Client: Which surface of the target does this antibody Fv cover?

Consultant: Two helical stretches and the short loop between them, on a CsbD-like domain-containing protein from Sandaracinus amylolyticus. The structures, and every verdict on whether binding rises, falls or holds, are computed rather than measured.

Client: Here is the target: MTWDDIAARWRQLKGQVKTEFGKLDDDTFDAIGGDRERLVAALEEKYGYPKEHAVQRVDSWVSRLDLRSRPASATATT

And the starting binder: VH: QVQLQESGPGLVKPSETLSLTCTVSGGSIKRAAILWGWIRQPPGKGLEWIGSIFYRGTTYYNPSLKSRVTISVDTSKNQFSLKMNSMTAADTAVYYCARINYFYEEELGGKLFILLYYWGQGTLVTVSS VL: QSALTQPPSVSGAPGQRVAISCTGSSALIGPGSAVHWYQQLPRTAPKLLIYGDSFRASGVPDRFSGSQSGTSASLVITGLQPEDEADYFCQSADSSTNVIVFGTGTKVTVL

Co-folded model of the target and the binder:
């Protein structure tokens, strides 16, 4: 999963993002726009994380993310 | 980069009030999940937390010092301050200000993290007649 | 009563391993609060090294590590270097009061 893929699907990912990072309001979600550094900065602001901790939370989320396997039986695609 | 700088008098007479200010630069003091804290260290001794404040006003104090300590914030100046009454020779110490991250780690069952990530350089305050 | 106890000093030769213990009550070291470690070089402010179980602050070498078990925490330095000679403090907070407590401090001497 690349950040170009995430940026292209950002609005589609809103439910998953809000489930993972419940403190992000709609305005903050829109301002992030699928940009990794803006998501890290938003976690620092809303959660109080040190930057490296926010980076780890974001990277962990991305590693679990499977955008192309959303069909019930399909395997992941890039 | 966030930087913190203590300012105030280096010498205080016994029974008088210490007044210190911490100036925050490279970032805003108006951070909802950040505490702004004061810590002291007598020469050659350990660290003692004095108190911390969220910029909206919620304040926590060391119970052993609470009766004589006030911490406040001035958001218009990007500063927070310490006042400590009734100073004695035992209060001679280096005084530090700090920016403190406050968060719960969900992967550790909601364990609370309160950690002092950024420190000022410290200022020596001597209490002497 | 809130106290975190550390040994006053530990020493080791360059390249060796040293460990610093931090012990306290269950209110300070337990499931509710994380323990953090600071290095203080002579005449300088403390610097965050380790926070929680396994998190290193930015720029901290991987020869520094931390752990918690029961009411005890430990900082381990492997491959001891001359520049590691400093004072080391553990720190936690009482999860019910948000009172911050530092350990008594440990001087590490490199022989």
């Amino acid at each position: 999963m690349t950040w170009d893929d995430i940026a292209a699907r950002w609005r589609q990912l809103k439910g998953q993002v809000k489930t993972e990072f419940g403190k992000l309001d709609d305005d903050t979600f829109d301002a992030i726009g699928g940009d990794r550094e803006r998501l890290v900065a938003a976690l620092e602001e809303k959660y109080g994380y040190p930057k490296e901790h926010a980076v780890q939370r974001v990277d962990s989320w991305v590693s679990r993310l499977d955008l192309r396997s959303r069909p019930a039986s399909a395997t992941a695609t890039t | 980069q966030v930087q913190l700088q203590e300012s105030g008098p280096g010498l205080v007479k016994p029974s008088e009030t210490l007044s210190l200010t911490c100036t925050v630069s490279g970032g805003s003091i108006k951070r909802a999940a950040i505490l702004w804290g004061w810590i002291r260290q007598p020469p050659g001794k350990g660290l003692e937390w004095i108190g911390s404040i969220f910029y909206r006003g919620t304040t926590y104090y060391n119970p052993s010092l609470k009766s004589r300590v006030t911490i406040s914030v001035d958001t218009s100046k990007n500063q927070f301050s310490l006042k400590m009454n009734s100073m004695t020779a035992a209060d001679t110490a280096v005084y530090y200000c700090a920016r403190i991250n406050y968060f719960y780690e969900e992967e550790l069952g909601g364990k609370l993290f309160i950690l002092l990530y950024y420190w000022g350089q410290g200022t020596l305050v001597t209490v002497s007649s | 009563q809130s106290a975190l106890t550390q040994p006053p000093s530990v020493s080791g030769a360059p390249g060796q391993r040293v460990a610093i213990s931090c012990t306290g009550s269950s209110a300070l070291i337990g499931p509710g609060s994380a323990v953090h470690w600071y290095q203080q070089l002579p005449r300088t402010a403390p610097k965050l090294l380790i926070y929680g179980d396994s998190f290193r602050a930015s720029g901290v070498p991987d020869r520094f590590s931390g752990s918690q078990s029961g009411t005890s925490a430990s900082l381990v330095i492997t491959g001891l270097q001359p520049e590691d000679e400093a004072d080391y403090f553990c720190q936690s907070a009482d999860s019910s009061t948000n009172v911050i407590v530092f350990g008594t401090g440990t001087k590490v001497t490199v022989l």

Consultant: Numbering runs sequentially along each chain. Binder residues carry HC or LC, for heavy or light chain; unprefixed residues are the target's. Each round is compared with the parent, the best design so far.

Client: Would HC N101A with LC S58N hurt the binder's grip?

Consultant: Yes, predicted binding weakens greatly. In the parent, HC Asn101 hydrogen-bonds to the Gly48 backbone and rests against Pro50, while the LC Ser58 backbone bonds to Glu52. The variant has no reliable placement, and neither replacement can be singled out.

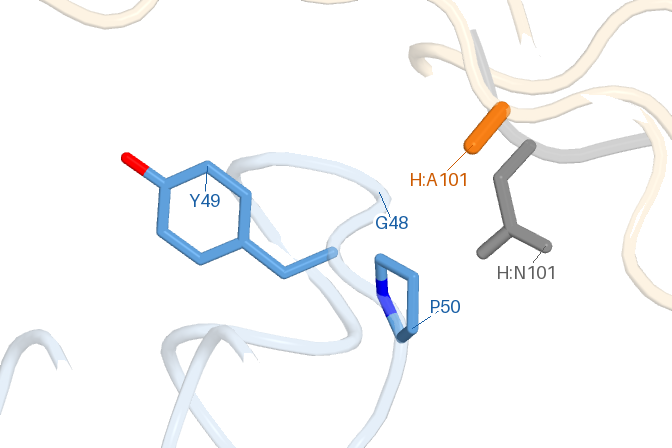
HC N101A beside Gly48, Tyr49 and Pro50, with the old side chain gray, the new one orange and target residues blue. These views use one predicted model apiece and draw its polar contacts as dashes; only those that persist from model to model count as bonds in the text.

Client: Is binding preserved with HC Y117L and LC F55I?

Consultant: No, it's predicted to fall sharply. HC Tyr117 lies against Pro50 and hydrogen-bonds to Glu52; LC Phe55 covers His53 and Gln56. Without these rings no convincing complex emerges, perhaps because branched side chains fit poorly here.

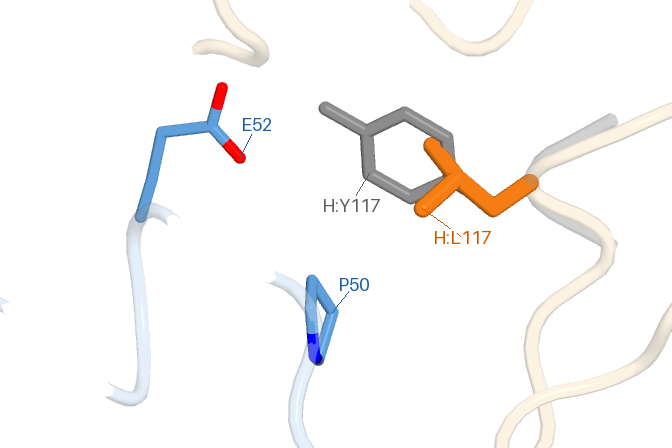
HC Y117L beside Pro50 and Glu52.

Client: Would you expect HC Y104F with LC A57V to destabilise the complex?

Consultant: No, stability likely stays the same, and the parent stands. HC 104 loses a glancing contact with Tyr49, LC 57 still just brushes Glu52, and HC Leu115 settles against Pro50.

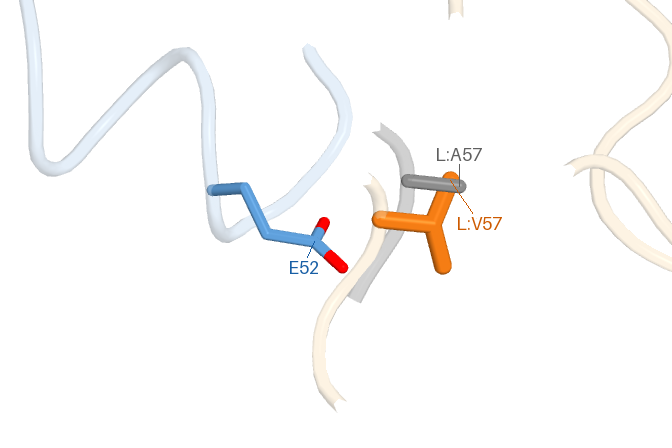
LC A57V beside Glu52.

Client: Does HC Y102R with HC Y104E reduce affinity?

Consultant: No, predicted affinity increases, so both replacements carry forward. HC 102 still grazes Tyr47 and Gly48, and HC 104 leaves Tyr49. The benefit may be indirect: HC Glu105 gains a salt bridge to Arg57, which HC Glu107 also meets. However, HC Glu107 nears the like-charged Glu20, and HC Arg31 loses its hydrogen bond to the Glu44 backbone.

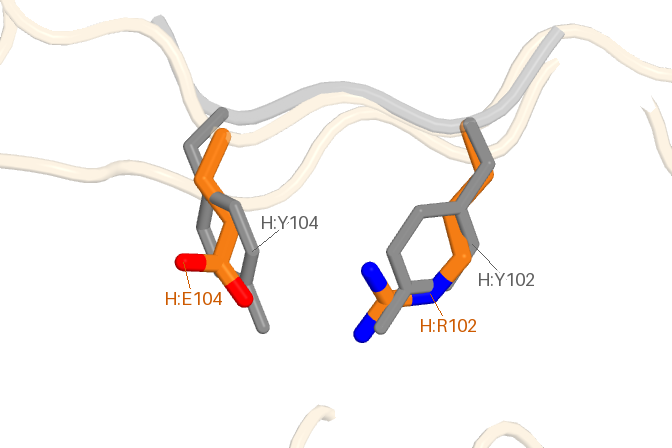
HC Y102R and HC Y104E, with no target residue close enough to draw.

Client: Would HC Y117D with LC R56K hurt the grip?

Consultant: Yes, modelled binding weakens severely, with no dependable pose. LC Arg56 only skims Glu52 in the parent, whereas HC Tyr117 bonds to it and covers Pro50. Aspartate removes that ring and may repel Glu52.

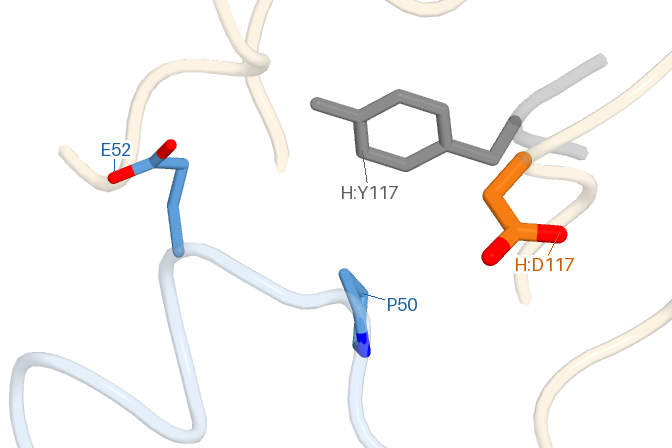
HC Y117D beside Pro50 and Glu52.

Client: Is binding preserved with HC E105Y and LC Y51W?

Consultant: No, it's predicted to be greatly reduced. HC 105 gives up hydrogen bonds to Tyr49 and His53 and its salt bridge to Arg57. LC Trp51 lies against Pro50 and His53 but lacks the tyrosine's hydrogen bond to His53. The binder shifts, and HC Phe103 comes off His53.

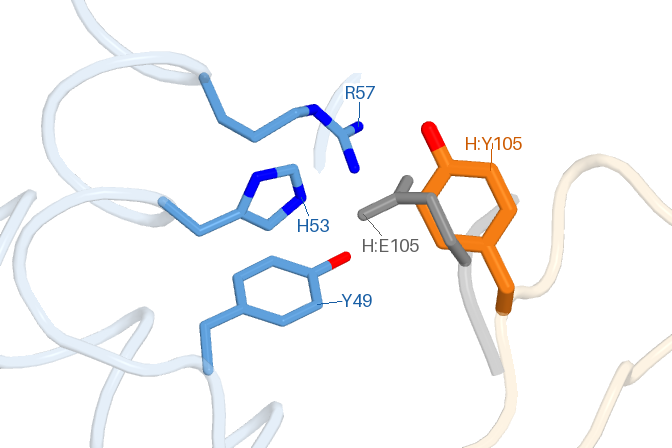
HC E105Y beside Tyr49, His53 and Arg57.

Client: Would you expect LC Y51N with LC A57R to destabilise the complex?

Consultant: Yes, it's likely much less stable. LC Tyr51, a framework residue, leans on His53 and hydrogen-bonds to it; the shorter asparagine hardly reaches. LC Arg57 only brushes Glu52, forming no salt bridge to compensate.

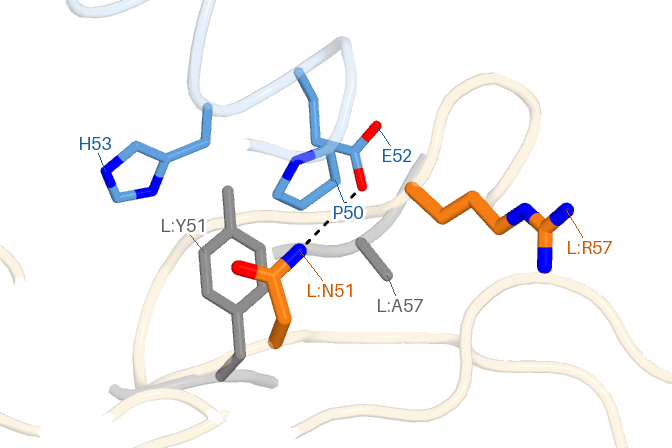
LC Y51N and LC A57R beside Pro50, Glu52 and His53.

Client: Does HC A32E with HC L115F reduce affinity?

Consultant: No, computed affinity rises, and this becomes the parent. HC Phe115 presses on Pro50, which leucine scarcely reaches, while HC Glu32 just grazes Glu45. LC Tyr51 now meets Pro50, HC Phe103 meets Gly48, and HC Arg31 regains Glu44. Aromatic rings suit proline, so better enclosure may outweigh HC Asn101 leaving Pro50 and HC Glu105 and HC Glu107 leaving Arg57.

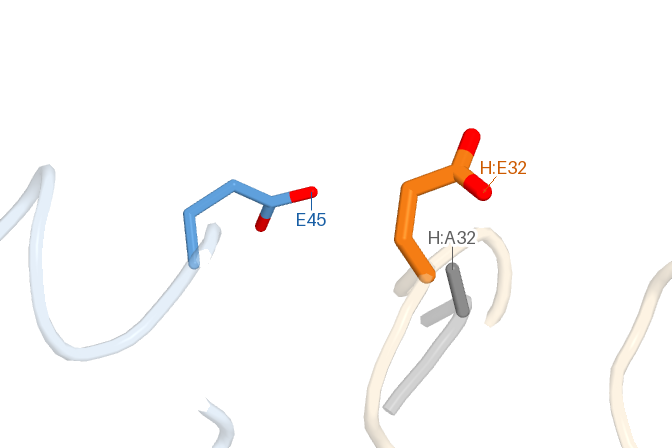
HC A32E beside Glu45.

Client: Would HC I114R with LC P31K hurt the grip?

Consultant: Yes, binding is expected to weaken. Neither position steadily touches the target, before or after. HC Phe103 loses His53 and HC Glu106 loses a salt bridge to Arg57, suggesting an indirect disturbance of CDR-H3.

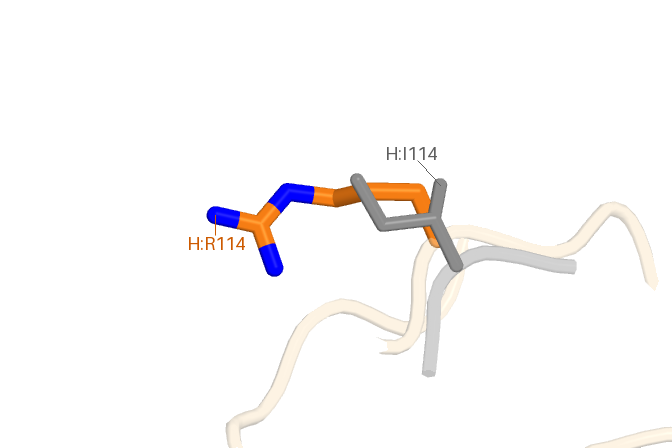
HC I114R, with no target residue close enough to draw.

Client: Is binding preserved with HC R102Y and HC Y117T?

Consultant: No, the prediction is a steep drop. HC 102 skims Tyr47 either way, but HC Thr117 loses Pro50 and Glu52, probably being too short. The hydrogen bonds from LC Tyr51 to His53 and LC Ser58 to Glu52 also disappear.

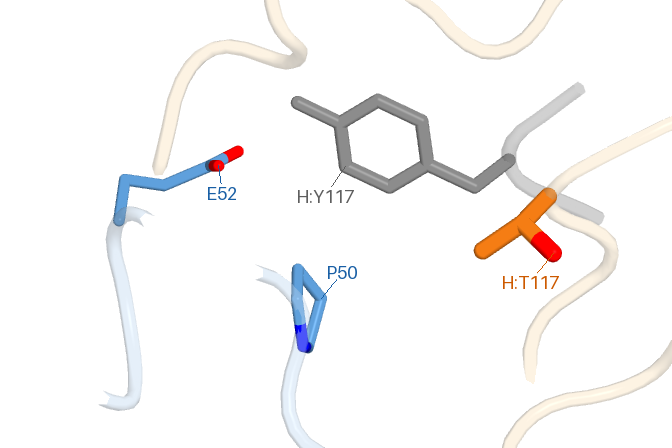
HC Y117T beside Pro50 and Glu52.

Client: Would you expect HC G109E with LC D53S to destabilise the complex?

Consultant: No, stability is likely unchanged. Neither the old nor the new residues make lasting contact with the target. The parent stays.

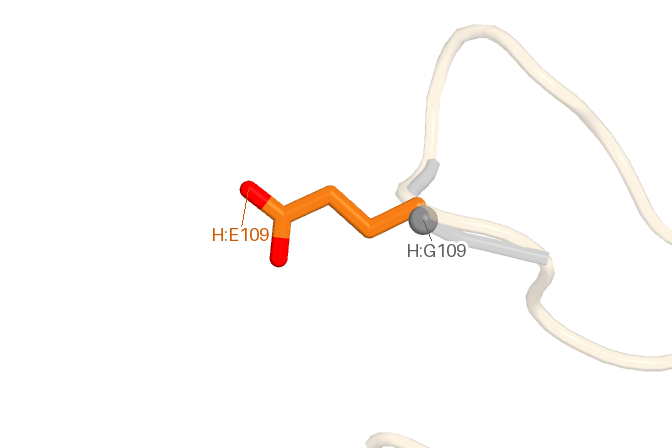
HC G109E, with no target residue close enough to draw.

Client: Does LC P31K with LC V99A reduce affinity?

Consultant: No, predicted affinity seems steady, and neither is kept. Both sit off the interface, though HC Glu107 gains a salt bridge to Arg57. Tolerance of LC P31K here hints that HC I114R drives the earlier loss.

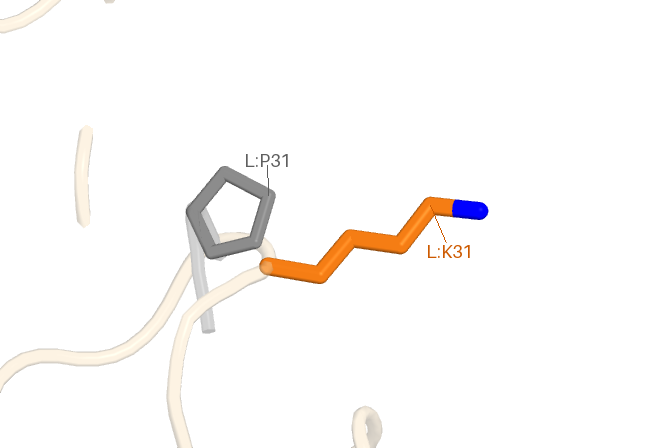
LC P31K, with no target residue close enough to draw.

Client: Would HC R102H with LC Y51H hurt the grip?

Consultant: Yes, modelled binding weakens. HC 102 still only grazes Tyr47. LC His51 keeps Pro50 but hydrogen-bonds to Glu52 instead of His53, while LC Ser58 loses its own bond to Glu52. That looks like a poor exchange.

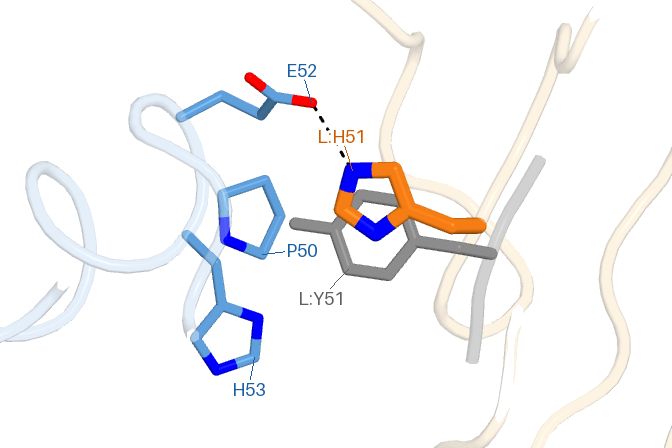
LC Y51H beside Pro50, Glu52 and His53.

Client: Is binding preserved with HC N101D and HC F113L?

Consultant: No, it's predicted to decline. HC Asp101 touches Pro50 but loses the Gly48 hydrogen bond, plausibly because it lacks asparagine's donor, and brings negative charge near Glu52. HC 113 loses a faint contact with His53. The binder repositions, pairing HC Arg99 with Glu52 but separating HC Arg31 from Glu44 and Glu45.

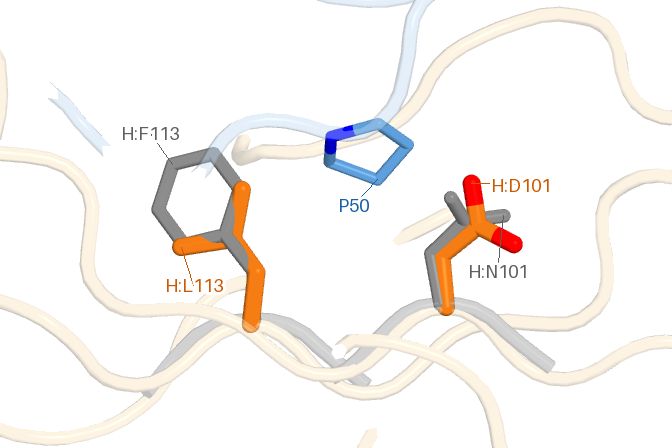
HC N101D and HC F113L near Pro50, with the old binder laid onto the new pose.

Client: Would you expect HC N101M with HC E105Q to destabilise the complex?

Consultant: Yes, a large loss of stability is likely. HC Gln105 drops the charge but keeps the His53 hydrogen bond. HC Met101 trades the Gly48 bond for contact with Pro50 and may crowd its neighbours, since HC Phe103 leaves Gly48 and LC Tyr51 leaves Pro50.

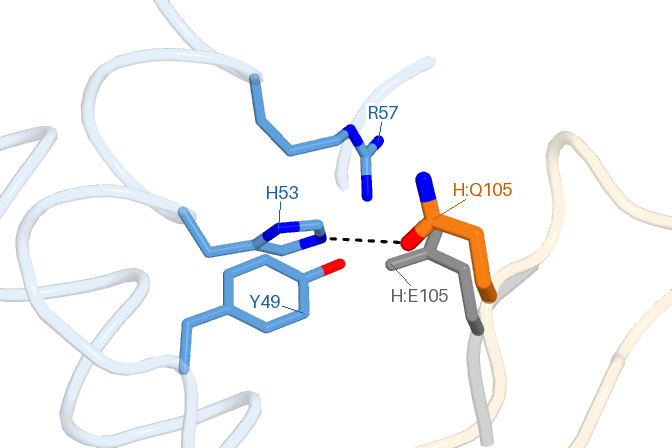
HC E105Q beside Tyr49, His53 and Arg57.

Client: Does HC F103N with HC Y117F reduce affinity?

Consultant: Yes, computed affinity falls greatly, leaving no trustworthy pose. Asparagine probably cannot span Gly48, Tyr49 and His53 as HC Phe103 does, and HC Phe117 lacks the hydroxyl for bonding to Glu52. Either loss could dominate.

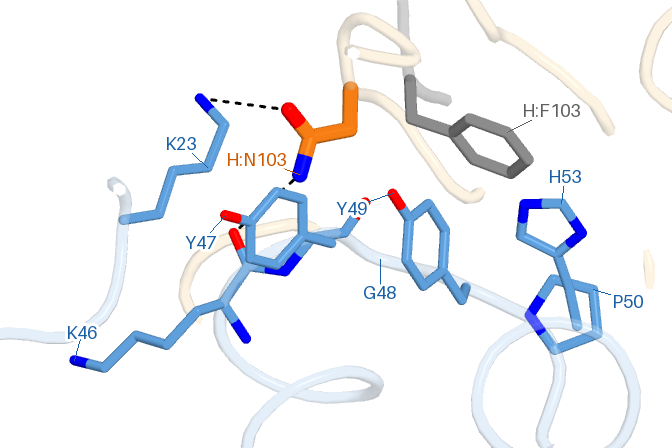
HC F103N amid target residues including Gly48, Tyr49, Pro50 and His53.

Client: Would HC R102G with HC F115D hurt the grip?

Consultant: Yes, predicted binding is far weaker, and the binder's placement becomes uncertain. HC Arg102 hardly meets Tyr47, but glycine may loosen CDR-H3. HC Asp115 substitutes a charge for the ring on Pro50, presumably a poor match for that nonpolar surface.

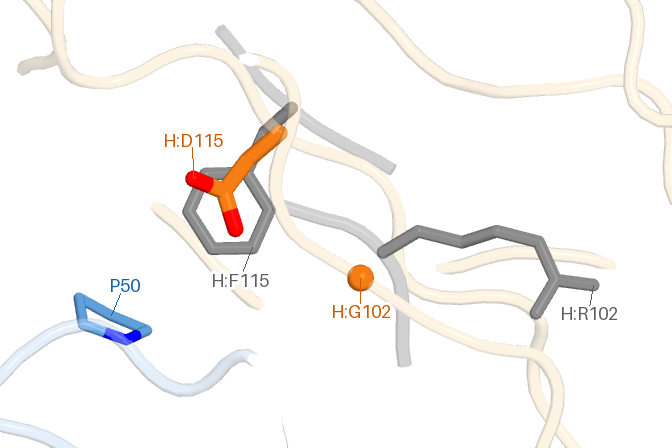
HC R102G and HC F115D near Pro50, with the variant laid onto the parent's pose.

Client: Is binding preserved with HC R31K and LC S58R?

Consultant: Yes, essentially preserved in the prediction, so the parent stays. HC Lys31 keeps the salt bridge to Glu45 but loses the Glu44 bond. LC Arg58 keeps the backbone bond to Glu52 and adds a salt bridge there, while HC Glu107 pairs with Arg57. Gains and losses may cancel.

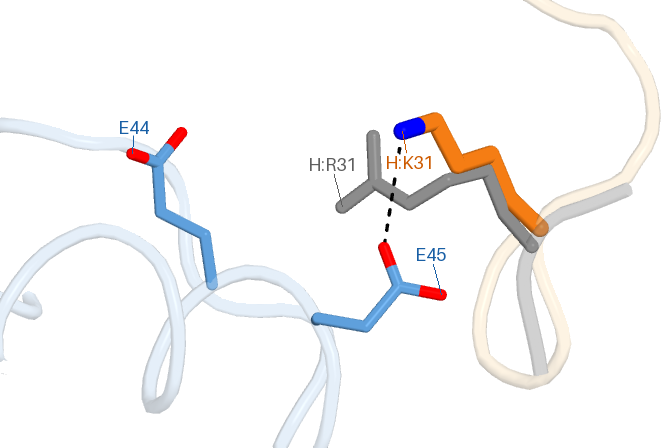
HC R31K beside Glu44 and Glu45.

Client: Which design comes out best?

Consultant: The one carrying HC A32E, HC Y102R, HC Y104E and HC L115F. It is predicted to bind far better than the start, with a confidently modelled interface: VH: QVQLQESGPGLVKPSETLSLTCTVSGGSIKREAILWGWIRQPPGKGLEWIGSIFYRGTTYYNPSLKSRVTISVDTSKNQFSLKMNSMTAADTAVYYCARINRFEEEELGGKLFIFLYYWGQGTLVTVSS VL: QSALTQPPSVSGAPGQRVAISCTGSSALIGPGSAVHWYQQLPRTAPKLLIYGDSFRASGVPDRFSGSQSGTSASLVITGLQPEDEADYFCQSADSSTNVIVFGTGTKVTVL

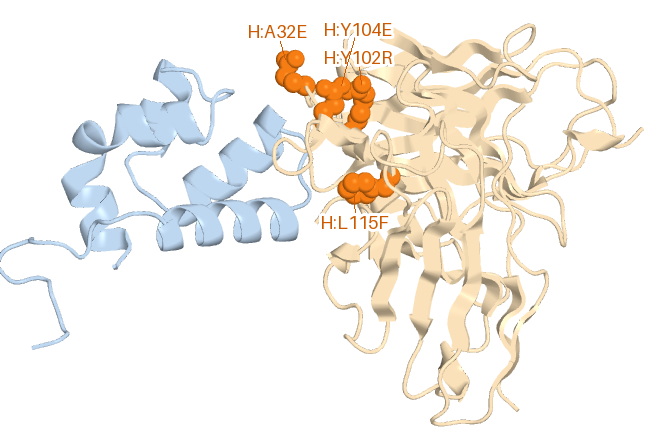
The whole final complex, target pale blue and binder pale orange, with side chains that differ from the start as orange spheres.

Client: So what does this target want from a binder?

Consultant: The predictions favor aromatic rings around Pro50 and His53, secured by hydrogen bonds, though paired replacements make each position's role an inference. That means phenylalanine at HC 103, HC 115 and LC 55, and tyrosine at HC 117 and LC 51 to bond with Glu52 and His53 respectively. They also favor asparagine at HC 101 for the Gly48 backbone, glutamate at HC 105 and HC 106 for His53 and Arg57, and a positive charge at HC 31 for Glu45. LC 58 bonds through its backbone and appears to accept serine or arginine.

They disfavor shrinking those rings, replacing LC Tyr51 even with another aromatic, giving up the Gly48 hydrogen bond, and putting acids beside Pro50 or Glu52. Extra salt bridges at the rim do not appear to make up for damage to that centre.